A tryptophan on a helix, beside a loop with two consecutive prolines, marks this site on a DUF3303 domain-containing protein from Pseudomonas. The binder is a nanobody, numbered sequentially rather than by an antibody scheme. All structures and binding changes here are computed, and none is confirmed by measurement.

Target sequence: MLYIIHWTITAENRNAALARFVQTGGVPPAKLKVLGRWHAVGSRQGFAVAETDDLSLVLKWVLDWSDLMDMQVLPAMTDEQAAPLLKAVVSQMSI

Starting nanobody: QVQLQESGGGLVQPGGSLRLSCSASGSIFMIYLMGWYRQALGKQRELVANIDNYGDTDYIDSVKGRFTISRDNAKNMVYLQMNSLKPEDTAVYFCNAKRYGFRNLRDTYDYWGQGTQVTVSS

Here is the predicted structure of the unmutated complex.
């Protein structure tokens, strides 16, 4: 399963979040496959994409940060995964 | 960029115990996994145990229940408590650290210590 992880940081928490990131690298659990991590240029939000069949790994990573950041986790699909389901929906639509 | 120093090896009788220590220094903030490998004479290096930054551990079957890996994040130390030692545990034990690359989390790098000898003989 794929997960999009999006975090936002308040101005109040920004300095504390930067300090923890420099100290810890913000590294995920070793078994969580992170396909990419991006920091927005505005420095108060970012995104990651992770792949796992164990959602508890995502939660462990989220809980390491949720005291400082608003953490959003979105289950996601690729085009390849989603297309058959979307096509089925369209085939049932009334014209 | 990461230096690892092992200690705690030695000679012990079967059924005895040893505790290995590993300290990490240098560019350690992107380390995501630390562990112990061993290499017996004439054999390939094999994983013994590893531990991530969250305390999640893995062991090979032959050491389960006998060996315990642990970590102290404040000191950048990893330990291997080896109990009920057997002659087949005789090997050079290497500390390993796995680090993410600075460009992205898909690149990983391994770092190794010099090794410490563990000998189990009657």
């Amino acid at each position: 399963m794929l997960y999009i992880i999006h975090w936002t940081i308040t101005a109040e928490n920004r300095n504390a979040a930067l300090a923890r990131f420099v100290q810890t690298g913000g590294v995920p659990p070793a078994k969580l496959k992170v396909l990419g991590r991006w920091h927005a240029v505005g420095s108060r939000q970012g995104f990651a994409v992770a792949e796992t069949d164990d959602l508890s790994l995502v939660l462990k990573w989220v809980l390491d940060w949720s005291d400082l950041m608003d953490m959003q986790v979105l289950p996601a699909m690729t085009d390849e995964q989603a297309a058959p389901l979307l096509k089925a929906v369209v085939s049932q639509m009334s014209i | 960029q990461v230096q690892l120093q092992e200690s705690g090896g030695g000679l012990v009788q079967p059924g005895g115990s040893l505790r290995l220590s590993c300290s990490a220094s240098g560019s350690i903030f992107m380390i995501y996994l630390m562990g112990w490998y061993r290499q017996a004479l004439g054999k390939q290096r094999e994983l013994v145990a590893n531990i991530d930054n969250y305390g999640d551990t893995d062991y090979i079957d032959s050491v389960k229940g006998r060996f315990t890996i642990s970590r102290d994040n404040a000191k950048n130390m990893v330990y291997l408590q080896m109990n009920s030692l057997k002659p087949e545990d005789t090997a050079v034990y290497f500390c390993n650290a796995k680090r993410y690359g600075f460009r992205n989390l898909r690149d990983t790098y391994d770092y190794w210590g010099q090794g410490t000898q563990v000998t189990v003989s009657s």

Each trial makes substitutions in the template, the best binder so far.

## Trial 1

Problem: Binder Y54, in CDR2, lies against target P28, P29, K60, W61 and D64 and hydrogen-bonds to the V27 backbone. What is the net effect of Y54->F?

Solution: A predicted gain in binding, making this the template. F54 loses the hydrogen bond but keeps the packing, and binder Y32 gains contact with target V27. This largely nonpolar patch may suit a ring without a hydroxyl.

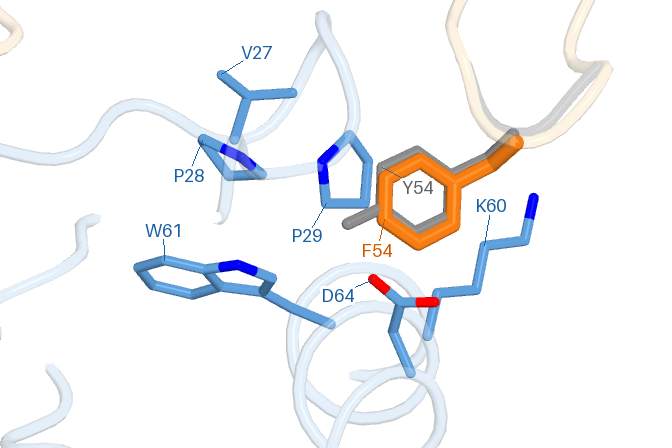
Y54->F beside target V27, P28, P29, K60, W61 and D64, with the old side chain gray, the new one orange and target residues blue. In every panel, a dashed line is a polar contact in that particular model; a bond that most other predictions lack is treated as absent in the text.

## Trial 2

Problem: Binder Y32 (CDR1) contacts target V27 and A30, while L105 (CDR3) meets P28, V34 and R37. With budget only for improvements, does Y32->N/L105->F qualify?

Solution: It qualifies; predicted binding rises, and both substitutions enter the template. N32 only grazes its neighbors, while F105 keeps all of leucine's partners. The ring may cover them better, though neither change is tested alone.

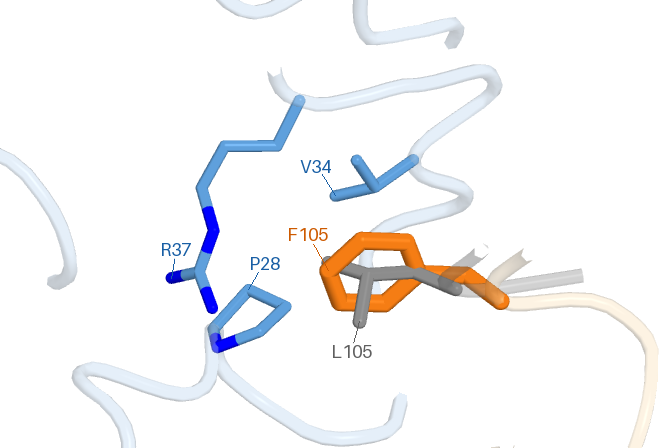
L105->F with target P28, V34 and R37.

## Trial 3

Problem: Binder L33 brushes target A30, and D56 forms a salt bridge with target K31. Could L33->I/D56->G tighten the hold?

Solution: No, the modelled hold is looser. I33 rests on A30, but G56 has no lasting contact. Losing the charge pair probably outweighs the added packing.

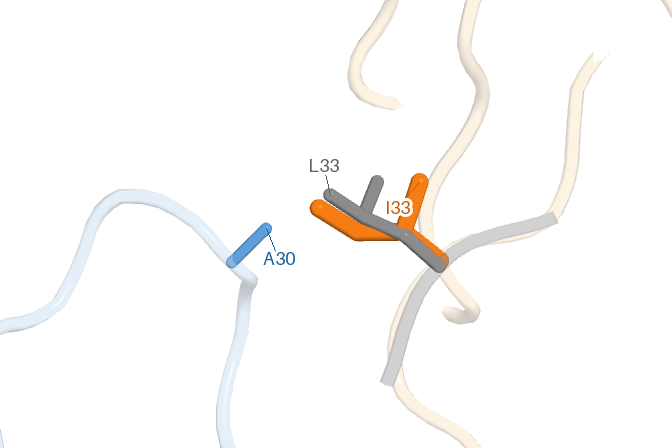
L33->I with target A30.

## Trial 4

Problem: Binder I28 skims target Q23 and T24, while D52 sits against A30 and hydrogen-bonds to its backbone. Does I28->Y/D52->E hold more tightly?

Solution: Seemingly not; its predicted grip loosens greatly. Y28 stays peripheral and E52 keeps the A30 contacts, but binder D58 loses its salt bridge to target K31. The longer acid may disturb CDR2.

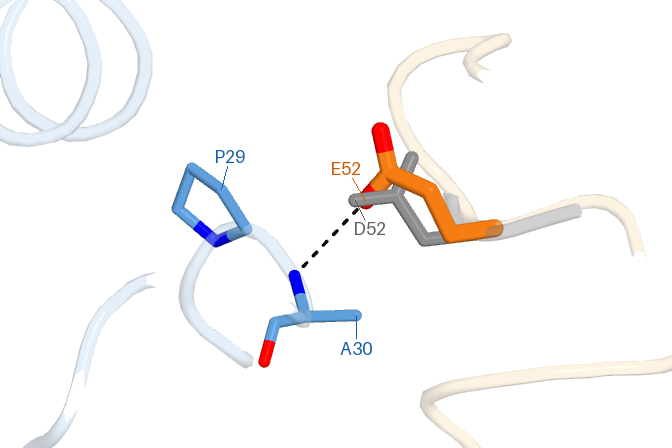
D52->E with target P29 and A30.

## Trial 5

Problem: Binder F29 rests on target F21, V22 and G25, and D56 pairs with K31. Would F29->Q/D56->Q compromise the hold?

Solution: Yes, severely, by prediction. Q29 makes only glancing contacts, Q56 touches K31 without a salt bridge, and binder M30 loses its backbone hydrogen bond to target T24. Lost hydrophobic packing and lost charge could both contribute.

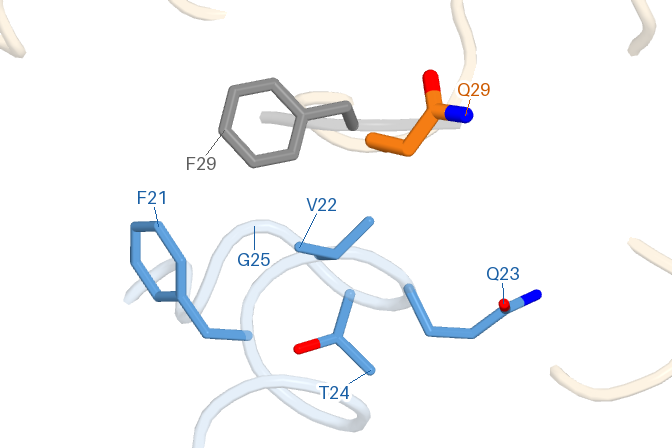
F29->Q with target F21, V22, Q23, T24 and G25.

## Trial 6

Problem: Binder I31 grazes target T24 and V27, while F54 spans the patch around W61. What is the net effect of I31->V/F54->I?

Solution: A large predicted loss. V31 remains marginal, and I54 reaches only target P29 and K60. Binder N53 gains packing and a backbone hydrogen bond at target V27, which apparently cannot replace the ring's reach.

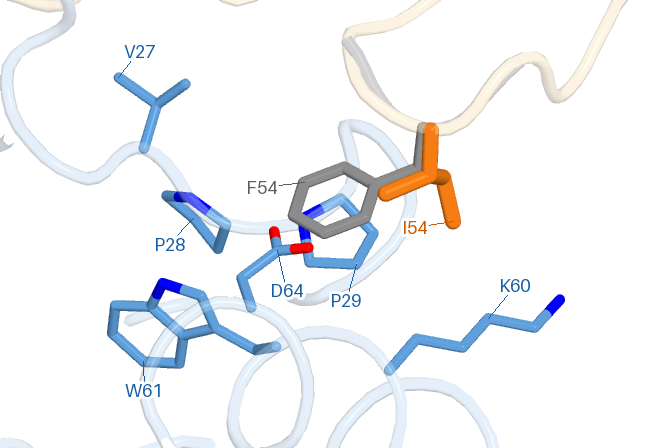
F54->I with target V27, P28, P29, K60, W61 and D64.

## Trial 7

Problem: Binder D52 bonds to the target's A30 backbone, and F54 covers the neighboring prolines. Does D52->L/F54->M merit a budget reserved for improvements?

Solution: It doesn't; predicted binding falls steeply. The variant cannot be placed reliably, so contacts offer no explanation. Chemically, it gives up both a hydrogen-bonding side chain and a rigid ring.

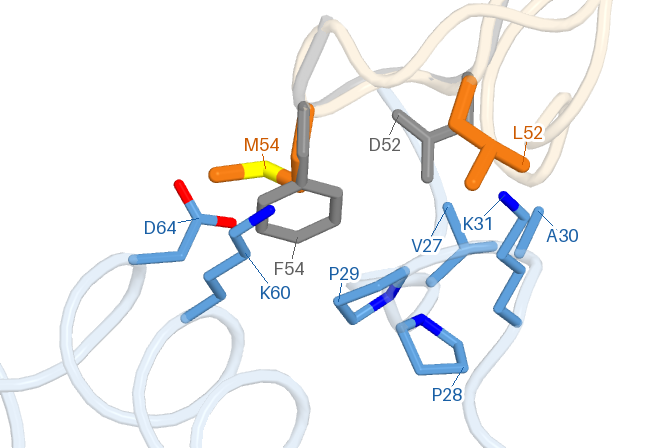
D52->L/F54->M overlaid on the template's pose, near target V27 to K31, K60 and D64.

## Trial 8

Problem: Binder D52 meets target A30, next to K31. Could D52->E alone give a tighter hold?

Solution: No, the computed hold is far looser. Again the A30 contacts survive while binder D58 loses its bridge to K31. One extra methylene is enough without I28->Y, suggesting that length matters here even when charge is preserved.

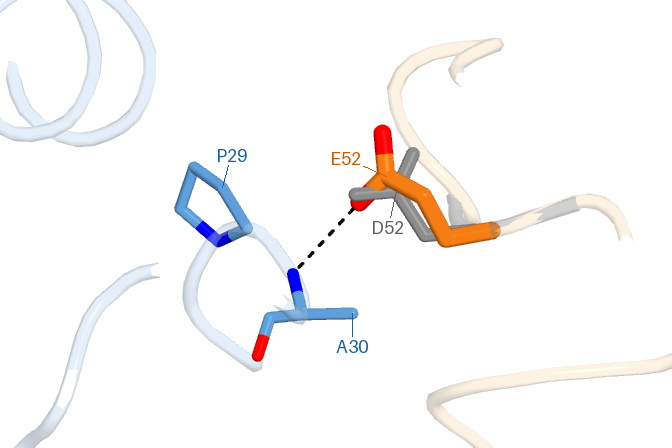
D52->E beside target P29 and A30.

## Trial 9

Problem: Binder I28 lightly touches target Q23 and T24, while F105 lies on P28, V34 and R37. Does I28->D/F105->T hold more tightly?

Solution: Seemingly not; the predicted grip is much weaker. D28 makes no stable contact, and T105 keeps only V34, adding a backbone hydrogen bond there. Binder N104 picks up target L35, but F29 loses target V22, and M30 loses T24 and G25. Both CDR1 and CDR3 appear less well seated.

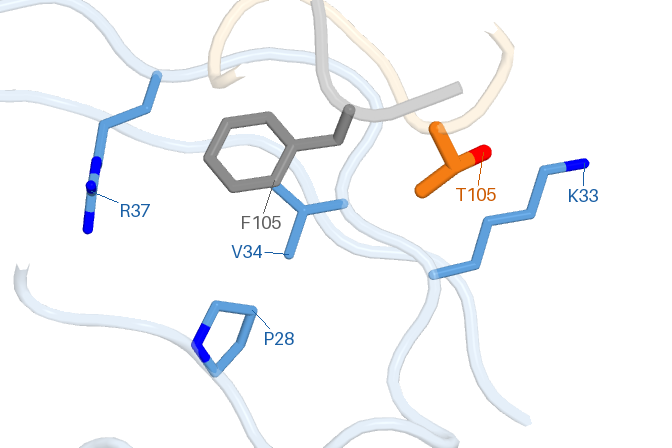
F105->T with target P28, K33, V34 and R37.

## Trial 10

Problem: Binder N32 sits at the fringe of target V27 and A30. Would N32->L compromise the hold?

Solution: Unlikely; the predicted hold is about the same, and the template keeps N32. Leucine also just brushes those residues, which probably explains the indifference.

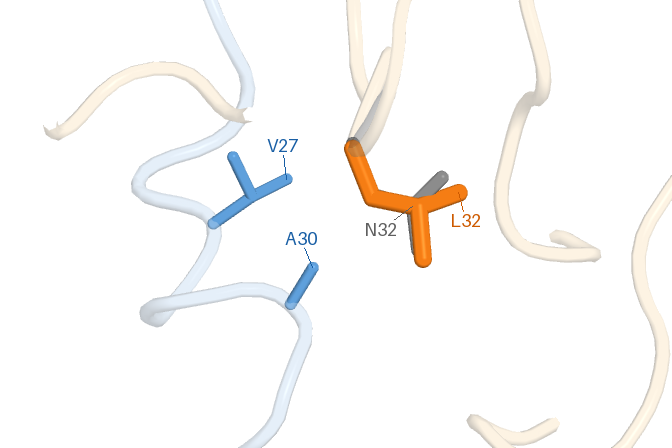
N32->L with target V27 and A30.

## Trial 11

Problem: Binder D52 contacts target A30, and F54 lies between the prolines and the W61 helix. What is the net effect of D52->M/F54->L?

Solution: A large computed loss, with no trustworthy pose to inspect. As in trial 7, the acid and ring disappear together, so their contributions cannot be separated.

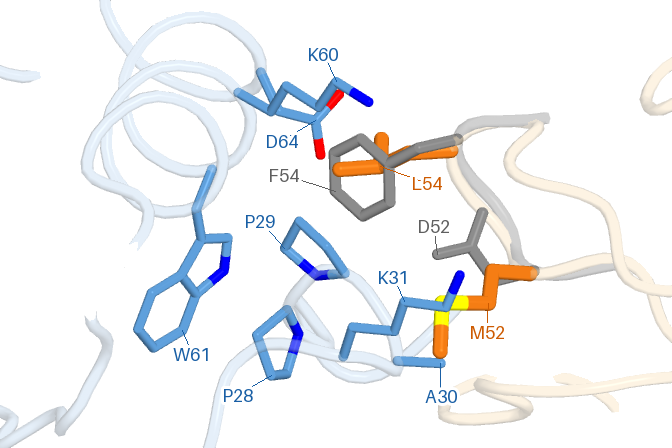
D52->M/F54->L overlaid on the template's pose, near target P28 to K31, K60, W61 and D64.

## Trial 12

Problem: Binder I28 skims target Q23 and T24, and F54's partners include the acidic D64. On an improvements-only budget, does I28->F/F54->K qualify?

Solution: It doesn't; predicted binding drops. F28 stays peripheral. K54 keeps target P29 and K60 and forms a salt bridge with D64, while binder N53 bonds to the V27 backbone. These polar gains may only partly repay the loss of P28 and W61.

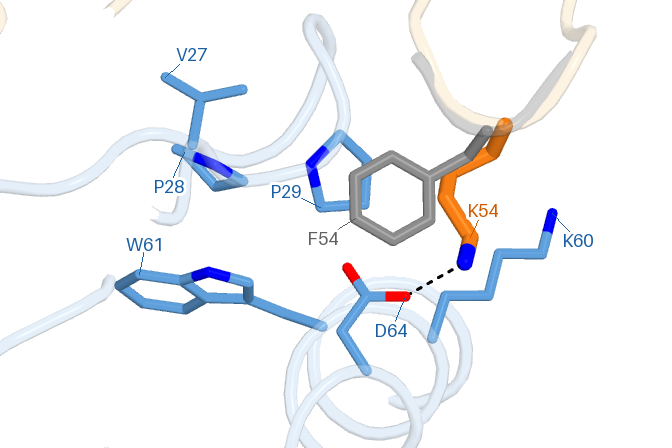
F54->K with target V27, P28, P29, K60, W61 and D64.

## Trial 13

Problem: Binder N32 grazes target V27 and A30, while D56 pairs with K31. Could N32->D/D56->N tighten the hold?

Solution: No, the predicted hold is far looser, and the pose is uncertain. Moving the negative charge from beside a lysine to beside nonpolar residues is a plausible cause.

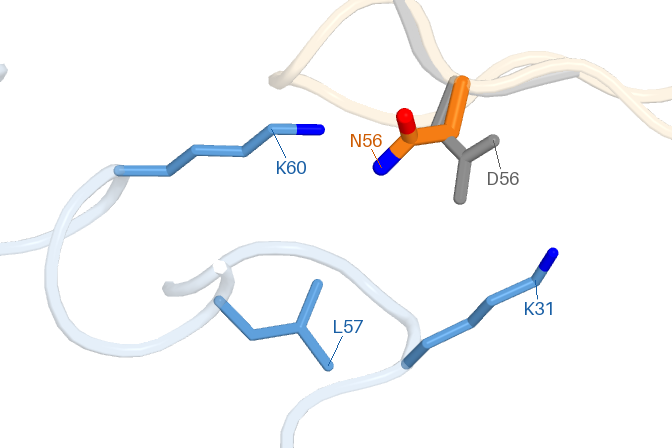
D56->N overlaid on the template's pose, near target K31, L57 and K60.

## Trial 14

Problem: Binder F54 covers the W61 patch, and D58 forms a salt bridge with target K31. Does F54->V/D58->E hold more tightly?

Solution: Seemingly not; the modelled grip weakens sharply. V54 reaches only target P29 and K60, and E58 loses the bridge. Binder N53 again engages target V27, apparently too little to offset these losses.

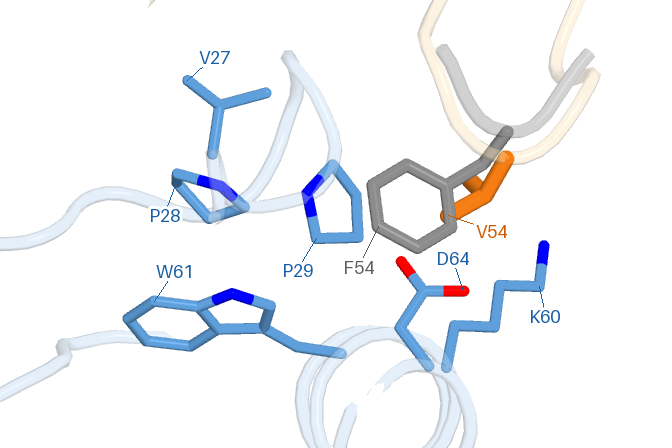
F54->V with target V27, P28, P29, K60, W61 and D64.

## Trial 15

Problem: Binder I31 makes only light contact with target T24 and V27. Would I31->R compromise the hold?

Solution: Yes, a large loss is predicted, and no dependable pose emerges. Isoleucine's sparse contacts don't explain this; perhaps a long, charged side chain cannot fit here.

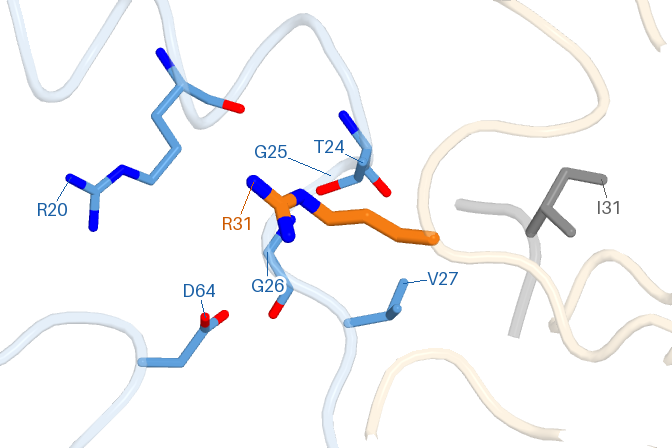
I31->R overlaid on the template's pose, near target R20, T24 to V27 and D64.

## Trial 16

Problem: Binder L33 brushes target A30, and F105 contacts P28, V34 and R37. What is the net effect of L33->K/F105->Y?

Solution: A predicted loss. K33 lies against A30, while Y105 adds target G36 and a hydrogen bond to R37 but leaves P28. Either that shift or placing a lysine near target K31 could be responsible.

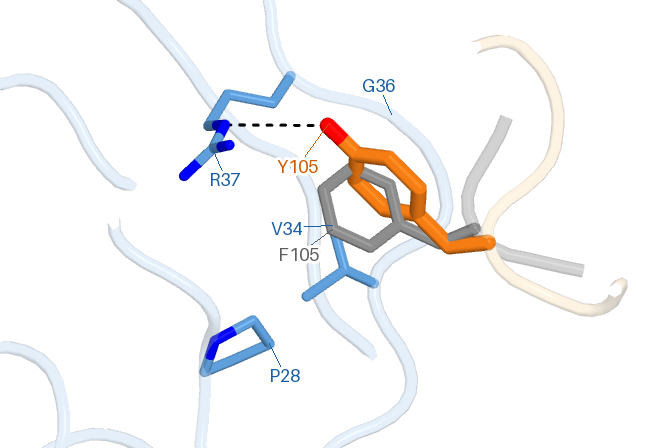
F105->Y with target P28, V34, G36 and R37.

## What the target wants

The best design comes from trial 2 and carries Y32->N/Y54->F/L105->F. It is predicted to bind far better than the start, with moderate confidence in its interface.

Final nanobody: QVQLQESGGGLVQPGGSLRLSCSASGSIFMINLMGWYRQALGKQRELVANIDNFGDTDYIDSVKGRFTISRDNAKNMVYLQMNSLKPEDTAVYFCNAKRYGFRNFRDTYDYWGQGTQVTVSS

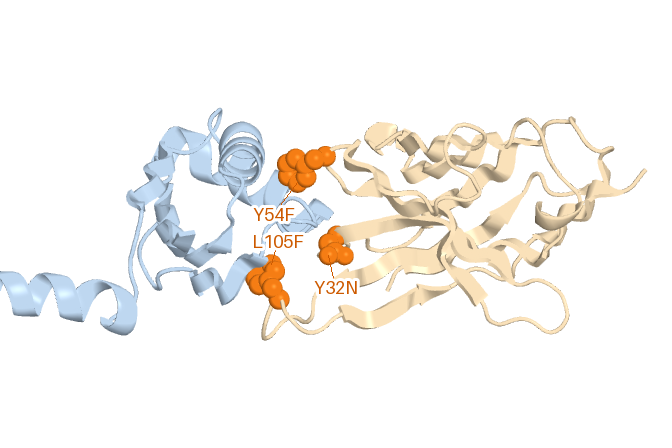
The final complex, with the target pale blue, the binder pale orange and side chains that differ from the start as orange spheres.

The predictions favor aromatic rings around the target's proline loop: binder F54 against P28, P29 and the W61 helix, Y100 against V27 and P28, and F105 against P28, V34 and R37. In CDR1, binder F29 covers target F21, V22 and G25, while M30 adds packing and a backbone hydrogen bond to T24.

They also favor short acids in CDR2, with binder D52 at the target's A30 backbone and D56 and D58 paired with K31. Binder position 32 accepts asparagine or leucine.

The clearest substitutions to avoid are D52->E and I31->R, each costly alone in the predictions. Variants that remove the ring at 54, replace F29 or F105, or break a salt bridge to target K31 also fare worse, though each carries more than one change or disturbs neighboring contacts. Extra polar bonds do not appear to make up for lost aromatic packing.